# Nanobody designs against a Micromonosporaceae serine/threonine protein kinase

The starting design was a 116-residue nanobody that lay across strands and loops of its target, a serine/threonine protein kinase from Micromonosporaceae. All structures and binding outcomes here were predicted computationally, not measured.

Target sequence: MLSRKALTRIGATAVAVGAALTLTPGQAQAAYTPQGVCGSDYYVQRSHGLSGARVYLLYNGSYNCVVAIKTSSVGTPTRITAGLQVEGQGWALDTGLYRYYAGPVKARAAGKCVRFFGYHGGENYTSPWGNCG

Starting binder: QVQLQESGGGLVQPGGSLRLSCAASGDLSKYNFMGWYRQSPGKQRELVATIVNEMPSPHVYSVKGRFTISRENAKNAWYLQMNSLKPEDTGVYYCHAFTFDEPASWGQGTQVTVSS

A model of the two together, with the target as the first chain:
Amino acid sequence: MLSRKALTRIGATAVAVGAALTLTPGQAQAAYTPQGVCGSDYYVQRSHGLSGARVYLLYNGSYNCVVAIKTSSVGTPTRITAGLQVEGQGWALDTGLYRYYAGPVKARAAGKCVRFFGYHGGENYTSPWGNCG
Amino acid sequence: QVQLQESGGGLVQPGGSLRLSCAASGDLSKYNFMGWYRQSPGKQRELVATIVNEMPSPHVYSVKGRFTISRENAKNAWYLQMNSLKPEDTGVYYCHAFTFDEPASWGQGTQVTVSS
């Protein structure tokens, strides 16, 4: 039962809580991370901003992973799309009315180039081909 | 980049119908995403309906059962049939289209006003 009084006295940590106004309203909205969606062994290679979202390409040494993570209308369904294309293949897509993110979309490129795609809020982006190897 | 032109907007009483048209300058069969957005007074632009050539195209829930999107490749056009119109459907309706290789195109908008 160190509930509210401990939290209130840790409100002198309100100085720290105030300094940690990294707890801005957006912090809860950013709970999902690219690595959290794609996997802890993935690392972001490229990303691009969309209207109210960001699309990421990650790689783990073997697989590519694309995720599009919302930064606005978080928790409210909106159309968001994540896509991944391996050279010589068609697009792999995850698209729908999602609350938080689209993806993960994963593929092994086996030395071929890839590109990624994102859509949210009326804005689309297709990356250049890259990450060949 | 395709050029898009909306038509078919106007003033209509509640319960009425309108059919919006979007004419495209290029071959519509190449477009992966096509749709309609609307912007109501005091609100942000919202997706109303979409056609996704490679994926199923769910309707937006707020207009489910009242609006139907369709395309006519021979005329390079797609349409939004709007039935059972309500005052909350008032706004500027924009057609929207893109491919994976081209940035999105937007029409100039057509006004729909639902008022008694």

Numbering is sequential along each chain and follows no antibody scheme. The binder's third variable loop, CDR3, supplied most contacts. Its Phe98 and Phe100 covered a largely aromatic patch formed by target Trp91, Leu93, Phe117 and Tyr119, while its backbone hydrogen-bonded to target Asn124 and Thr126. Binder Asp101 formed a salt bridge with target Arg115, and binder Tyr37 and His96 hydrogen-bonded to target Tyr119. Framework residues Leu47, Tyr61 and Trp106 rested against target Arg79, Leu97 and Gly122, respectively.

Each design was made from, and compared with, the best binder so far, called the parent.

## 1. Glu102Pro/Pro103Thr

In CDR3, Glu102 hydrogen-bonded through its backbone to target Asn124, which Pro103 only grazed. The edits seemed to hurt predicted binding, and the parent was kept.

The binder could not be placed reliably. Proline lacks a backbone NH and restricts the chain, so moving it by one position may have distorted the loop.

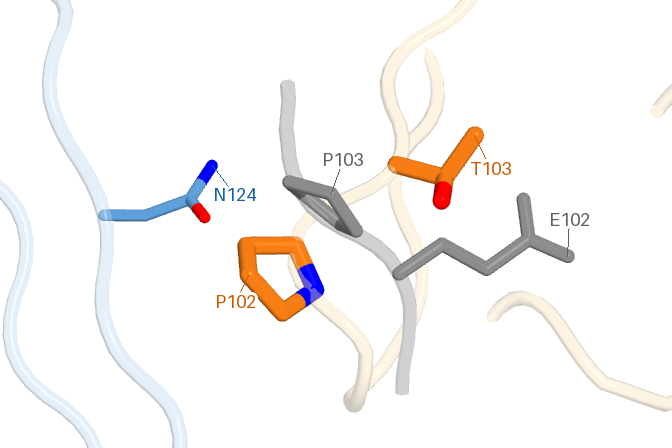
Glu102Pro/Pro103Thr beside target Asn124, with old side chains in gray, new ones in orange and target residues in blue. Each close-up shows one of several predicted models, with close polar atoms joined by dashes; some don't hold up in repeat predictions, and the text doesn't count them.

## 2. Phe98Ile/Thr99Ser/Glu102Asp

Phe98 lay against target Phe117, Tyr119 and Asn124. That asparagine also met Thr99 lightly and bonded to the Glu102 backbone. The edits left the predicted grip about as it was and were not carried forward.

Ile98 retained target Tyr119 and Asn124 but missed Phe117, and Asp102 preserved the backbone bond. Binder Phe33 gained contact with target Leu93, while binder His96 left target Gly122. Gains and losses may have cancelled.

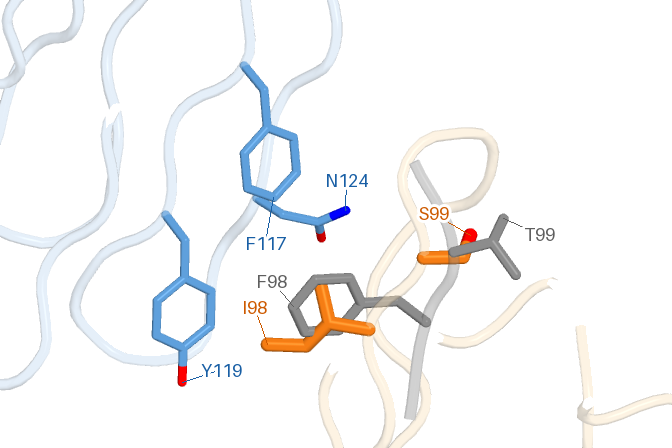
Phe98Ile/Thr99Ser with target Phe117, Tyr119 and Asn124.

## 3. Thr50Tyr/Phe98Ser/Glu102Asn

Thr50 in CDR2 brushed target Arg79, Phe98 covered the aromatic patch, and the Glu102 backbone bonded to target Asn124. The combination made for a worse predicted binder and was dropped.

No dependable arrangement emerged. A small, polar serine probably could not cover target Phe117 and Tyr119, though the other edits may have contributed.

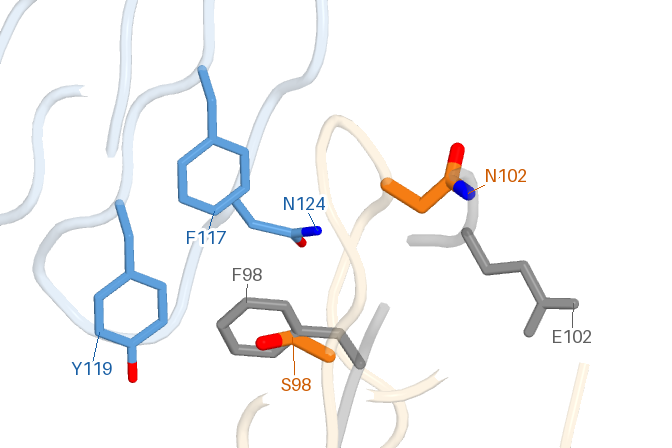
Phe98Ser/Glu102Asn overlaid on the parent's pose, with target Phe117, Tyr119 and Asn124.

## 4. Phe98Gln/Phe100Leu/Ala104Thr

Phe98 contacted target Phe117, Tyr119 and Asn124, and Phe100 sat against target Trp91, Leu93 and Phe117. The Ala104 backbone bonded to target Asn124. According to the model, the edits likely diminished binding, so the parent stayed.

The binder's position was uncertain. Removing both rings plausibly cost the broad, flat packing that suits an aromatic surface.

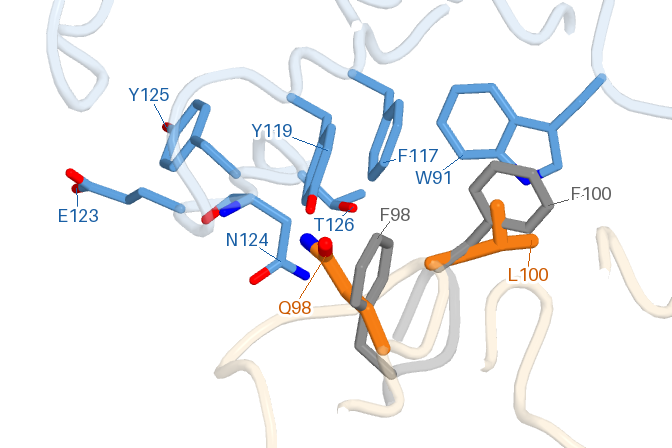
Phe98Gln/Phe100Leu overlaid on the parent's pose, with target residues including Trp91, Phe117, Tyr119 and Asn124.

## 5. Phe33Leu/Phe100Tyr/Ala104Ser

Phe33 in CDR1 had no consistent target contact. Phe100 occupied the aromatic patch with its backbone bonded to target Thr126, and the Ala104 backbone bonded to target Asn124. With these edits, recognition was expected to deteriorate, and they were set aside.

New contacts could not be assigned. The Tyr100 hydroxyl may have been awkward to bury, but its effect was not isolated.

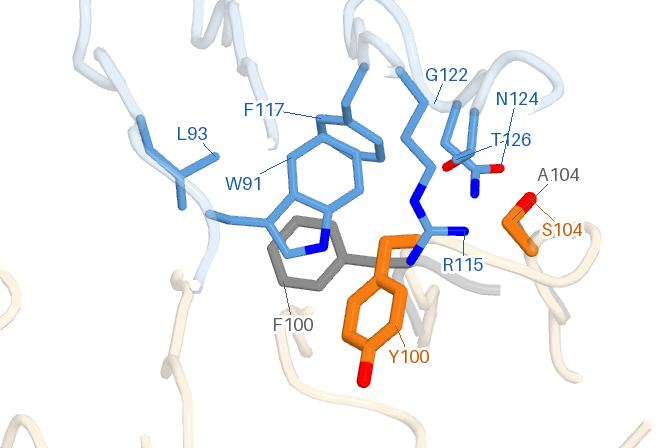
Phe100Tyr/Ala104Ser overlaid on the parent's pose, with target residues including Trp91, Leu93, Phe117 and Asn124.

## 6. Glu54Trp/Phe98Tyr/Thr99Gly

Glu54 in CDR2 skimmed target Leu93, and Thr99 skimmed target Asn124. Phe98 lay on target Phe117, Tyr119 and Asn124. The edits seemed to help predicted binding greatly, and this design became the parent.

Tyr98 kept the same partners, Gly99 gained a backbone hydrogen bond to target Asn124, and Trp54 found no lasting contact. Glycine may have let the loop approach more closely, although no single edit could be credited.

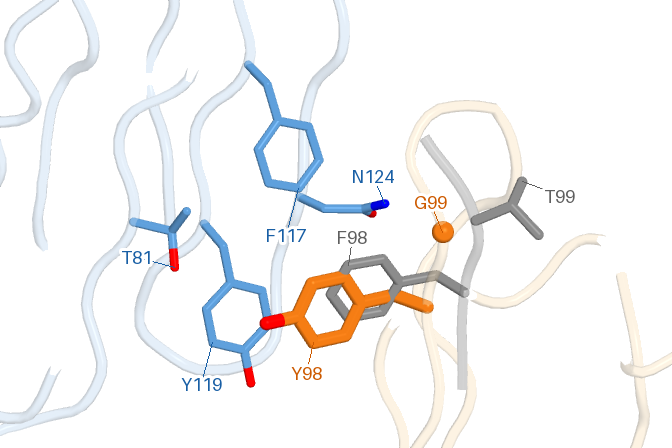
Phe98Tyr/Thr99Gly with target Thr81, Phe117, Tyr119 and Asn124.

## 7. Thr50Val/Asn53Ser/Glu102Asp

In CDR2, Thr50 and Asn53 made glancing contact with target Arg79 and Leu93, respectively. The Glu102 backbone bonded to target Asn124. The edits loosened the modelled grip sharply and were discarded.

There was no reliable complex to explain the loss. Asp102 had been tolerated in design 2, which suggested that the CDR2 edits or the changed parent mattered.

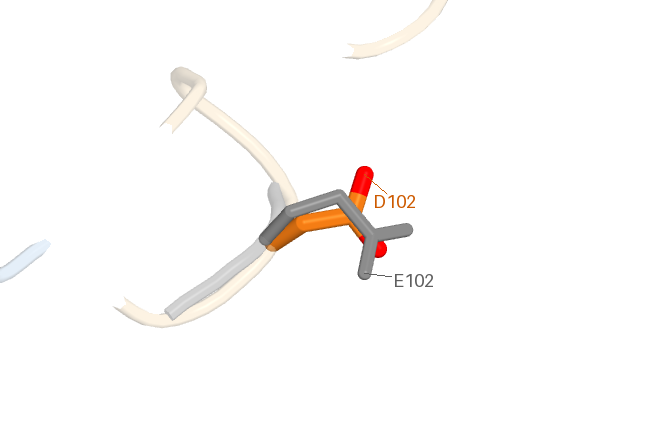
Glu102Asp, with no target residue near enough to draw.

## 8. Asn53Ile/Gly99Leu/Pro103Asp

Asn53 grazed target Leu93. The Gly99 backbone bonded to target Asn124, which Pro103 touched lightly. These edits made for a far worse predicted binder, and the parent remained.

The binder found no clear position. Leucine may have crowded the loop where glycine had approached the target, though two other residues also changed.

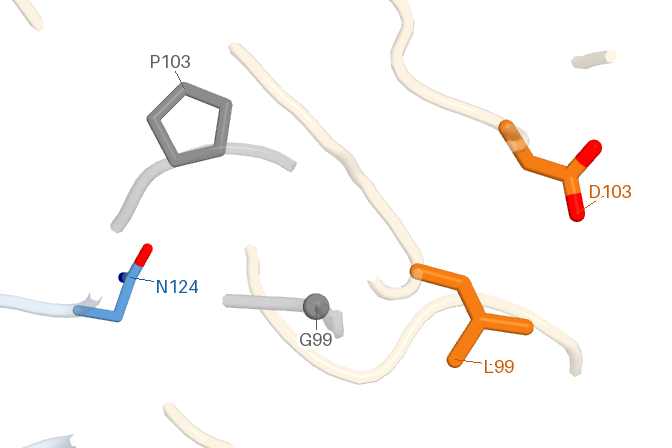
Gly99Leu/Pro103Asp beside target Asn124.

## 9. Gly99Leu/Pro103Leu

Both old residues adjoined target Asn124, Gly99 through a backbone bond and Pro103 only marginally. The model indicated that the pair likely diminished binding severely, and it was not kept.

Placement was again unreliable. Sharing Leu99 with design 8 strengthened the case for glycine, but both designs also removed Pro103, which may have braced the loop.

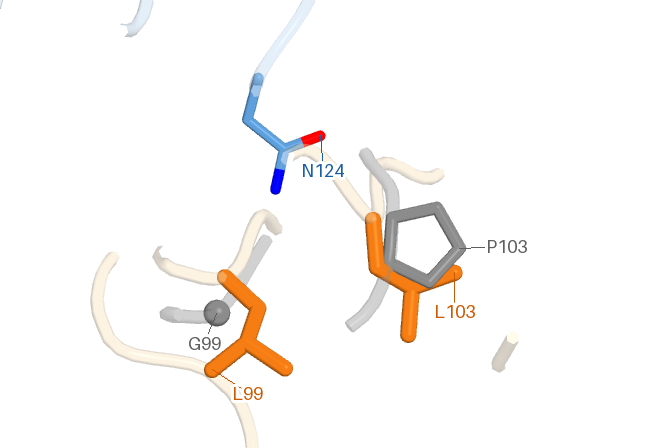
Gly99Leu/Pro103Leu overlaid on the parent's pose, beside target Asn124.

## 10. Leu28Ile

Leu28 in CDR1 made no persistent contact with the target. With isoleucine there, recognition was predicted to improve, and the edit was carried forward.

Ile28 also stayed off the target. Binder Asn53 settled against target Leu93, while binder Tyr37 lost its bond to target Tyr119 and binder Trp106 left target Gly122. These shifts did not clearly explain the gain, which may have come from packing within the nanobody.

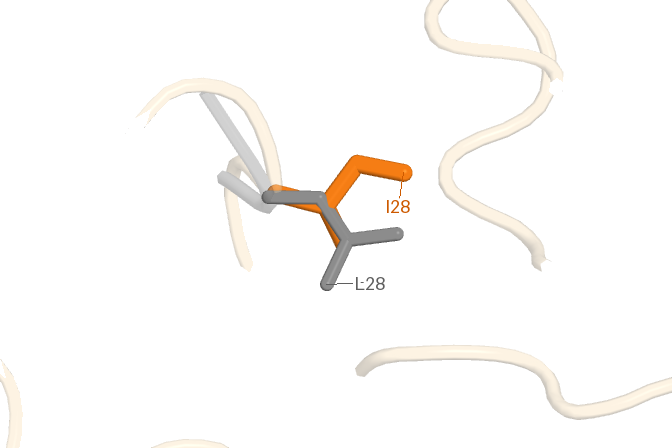
Leu28Ile, with no target residue near enough to draw.

## 11. Tyr31Leu/Tyr98Phe

Tyr31 in CDR1 had no regular target partner, whereas Tyr98 lay against target Phe117, Tyr119 and Asn124. The pair seemed to help computed binding and gave the next parent.

Phe98 held the same contacts, Leu31 gained none, and binder Asn53 no longer packed against target Leu93. The contacts offered no explanation, and either edit could have been responsible.

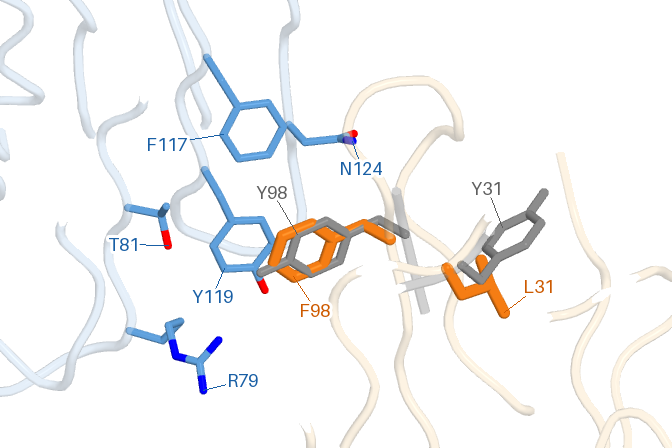
Tyr31Leu/Tyr98Phe with target Arg79, Thr81, Phe117, Tyr119 and Asn124.

## 12. Phe33Leu

In this parent, Phe33 rested on target Thr81, Leu93 and Phe117. Changing it to leucine greatly loosened the predicted grip, so phenylalanine stayed.

Leu33 merely brushed target Arg79, and a new contact between binder Trp54 and target Thr95 did not compensate. Hydrophobicity alone appeared insufficient: the position probably needed the ring's reach and flat face.

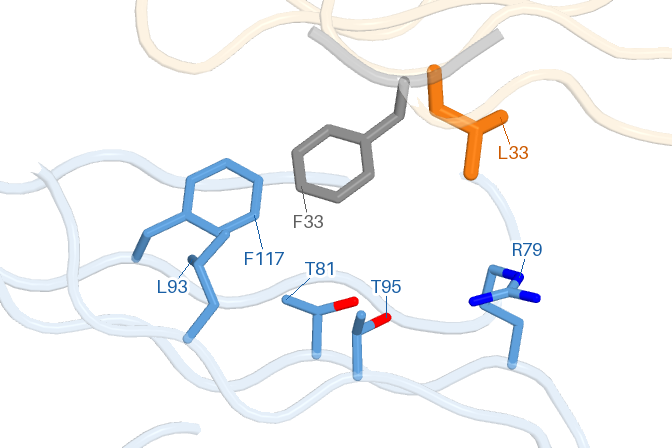
Phe33Leu with target Arg79, Thr81, Leu93, Thr95 and Phe117.

## 13. Phe33Asn/Gly99Tyr

Phe33 covered target Thr81, Leu93 and Phe117, and the Gly99 backbone bonded to target Asn124. The edits made for a much poorer binder in the prediction and were dropped.

No trustworthy pose resulted. Polar asparagine was probably ill suited to the hydrophobic patch, and tyrosine may have been too bulky to replace glycine.

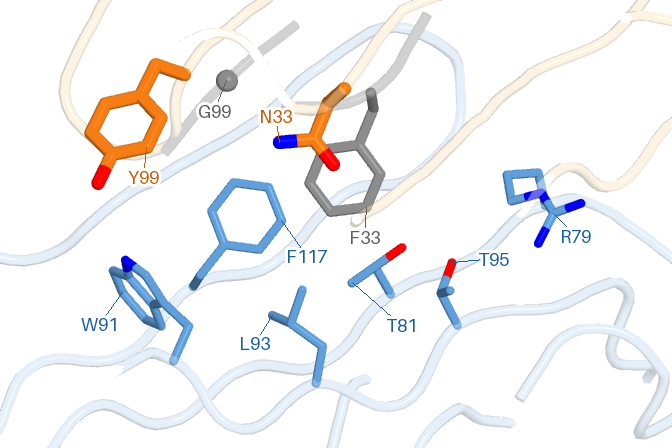
Phe33Asn/Gly99Tyr with target residues including Thr81, Trp91, Leu93 and Phe117.

## 14. Pro56Ser/Pro58Ser/Phe98Tyr

Neither CDR2 proline consistently touched the target, while Phe98 contacted target Phe117, Tyr119 and Asn124. By the model's account, the edits likely enhanced binding, and this design became the parent.

The serines stayed off the target, and Tyr98 kept the ring's contacts. Binder Trp54 now lay against target Ala92 and hydrogen-bonded to the backbone of target Trp91. Removing the prolines may have freed CDR2 to seat its tryptophan, and Tyr98 may also have helped.

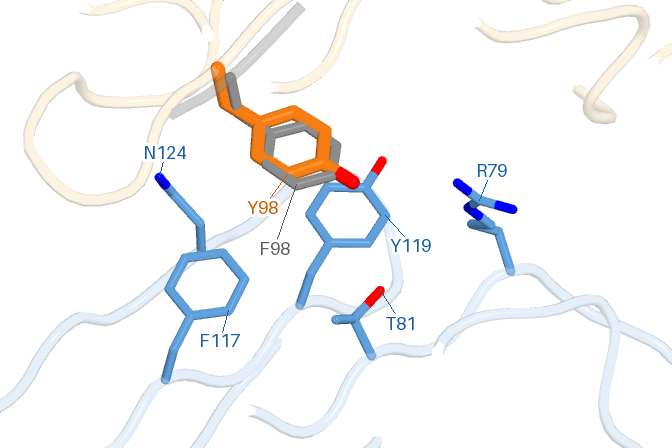
Phe98Tyr with target Arg79, Thr81, Phe117, Tyr119 and Asn124.

## 15. Glu102Gly

Glu102 engaged target Asn124 through its backbone. With glycine in its place, recognition was predicted to deteriorate markedly, and the parent was retained.

That bond survived, but other contacts disappeared: binder Phe33 with target Phe117, binder Leu47 with target Leu97, and the bond from binder Trp54 to target Trp91. Added flexibility or the lost charge may have shifted how the whole binder sat.

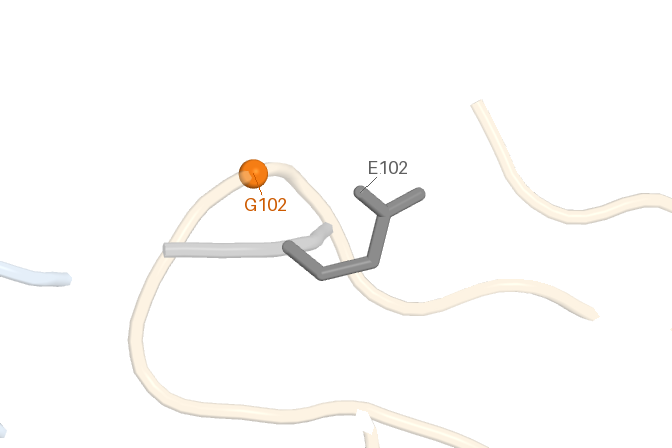
Glu102Gly, with no target residue near enough to draw.

## 16. Tyr98Phe

Tyr98 lay against target Phe117, Tyr119 and Asn124. Removing its hydroxyl seemed to hurt predicted binding, so tyrosine was kept.

Phe98 had the same partners, but binder Phe33 lost target Phe117. The bond from binder Tyr37 to target Tyr119, present again in the parent, also broke. The hydroxyl may have steadied neighboring contacts. The gain in design 11 therefore perhaps came from Tyr31Leu, or the preference at position 98 depended on the parent.

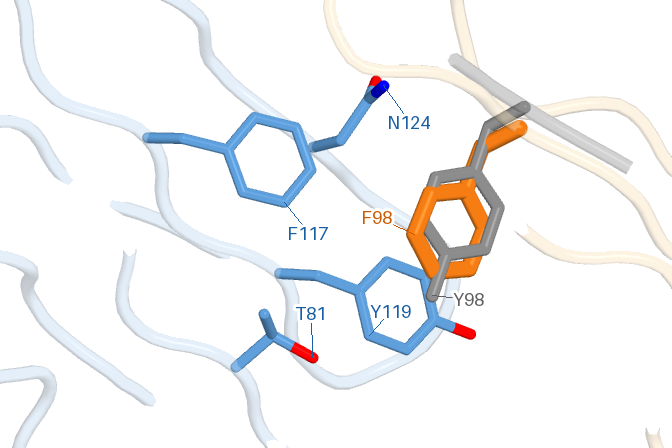
Tyr98Phe with target Thr81, Phe117, Tyr119 and Asn124.

## 17. Phe33Leu/His96Gly/Phe100Leu

Phe33 and Phe100 shared target Leu93 and Phe117, with Phe100 also reaching target Trp91. His96 hydrogen-bonded to target Tyr119 and rested on it and on target Gly122. The edits severely weakened the computed grip and were not adopted.

The complex could not be modelled with confidence. Losing three rings probably removed much of the central packing, and Phe33Leu alone had already been costly in design 12.

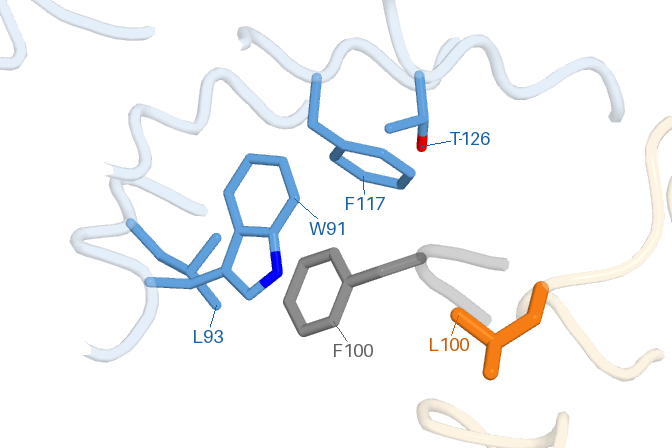
Phe100Leu overlaid on the parent's pose, with target Trp91, Leu93, Phe117 and Thr126.

## The resulting binder and the target's preferences

Design 14 was the best overall, with a confidently modelled interface and far better predicted binding than the start. It carried Leu28Ile/Tyr31Leu/Glu54Trp/Pro56Ser/Pro58Ser/Phe98Tyr/Thr99Gly.

Final binder: QVQLQESGGGLVQPGGSLRLSCAASGDISKLNFMGWYRQSPGKQRELVATIVNWMSSSHVYSVKGRFTISRENAKNAWYLQMNSLKPEDTGVYYCHAYGFDEPASWGQGTQVTVSS

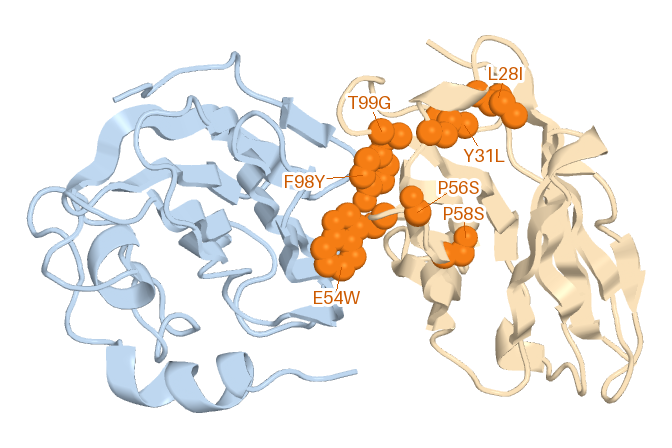
The whole final complex, with the target in pale blue, the binder in pale orange and side chains that differ from the start as orange spheres.

The predictions favored aromatic side chains over target Trp91, Leu93, Phe117 and Tyr119: phenylalanine at binder positions 33 and 100 and, in the final setting, tyrosine at 98. Single edits supported the choices at 33 and 98, whereas 100 changed only in combinations. Binder Trp54 extended this coverage when serines occupied 56 and 58. Away from the interface, the predictions favored binder Ile28 and possibly Leu31.

They also favored a CDR3 backbone able to bond to target Asn124 from binder positions 99, 102 and 104, and to target Thr126 from 100. The best design retained the polar contacts of binder Tyr37 and His96 with target Tyr119, and of binder Asp101 with target Arg115, although none was tested alone.

The changes most clearly disfavored in the binder were leucine at 33 and glycine at 102. Combinations that put a bulky residue at 99, put serine or glutamine at 98, or replaced Phe100 or Pro103 were also consistently predicted to bind worse.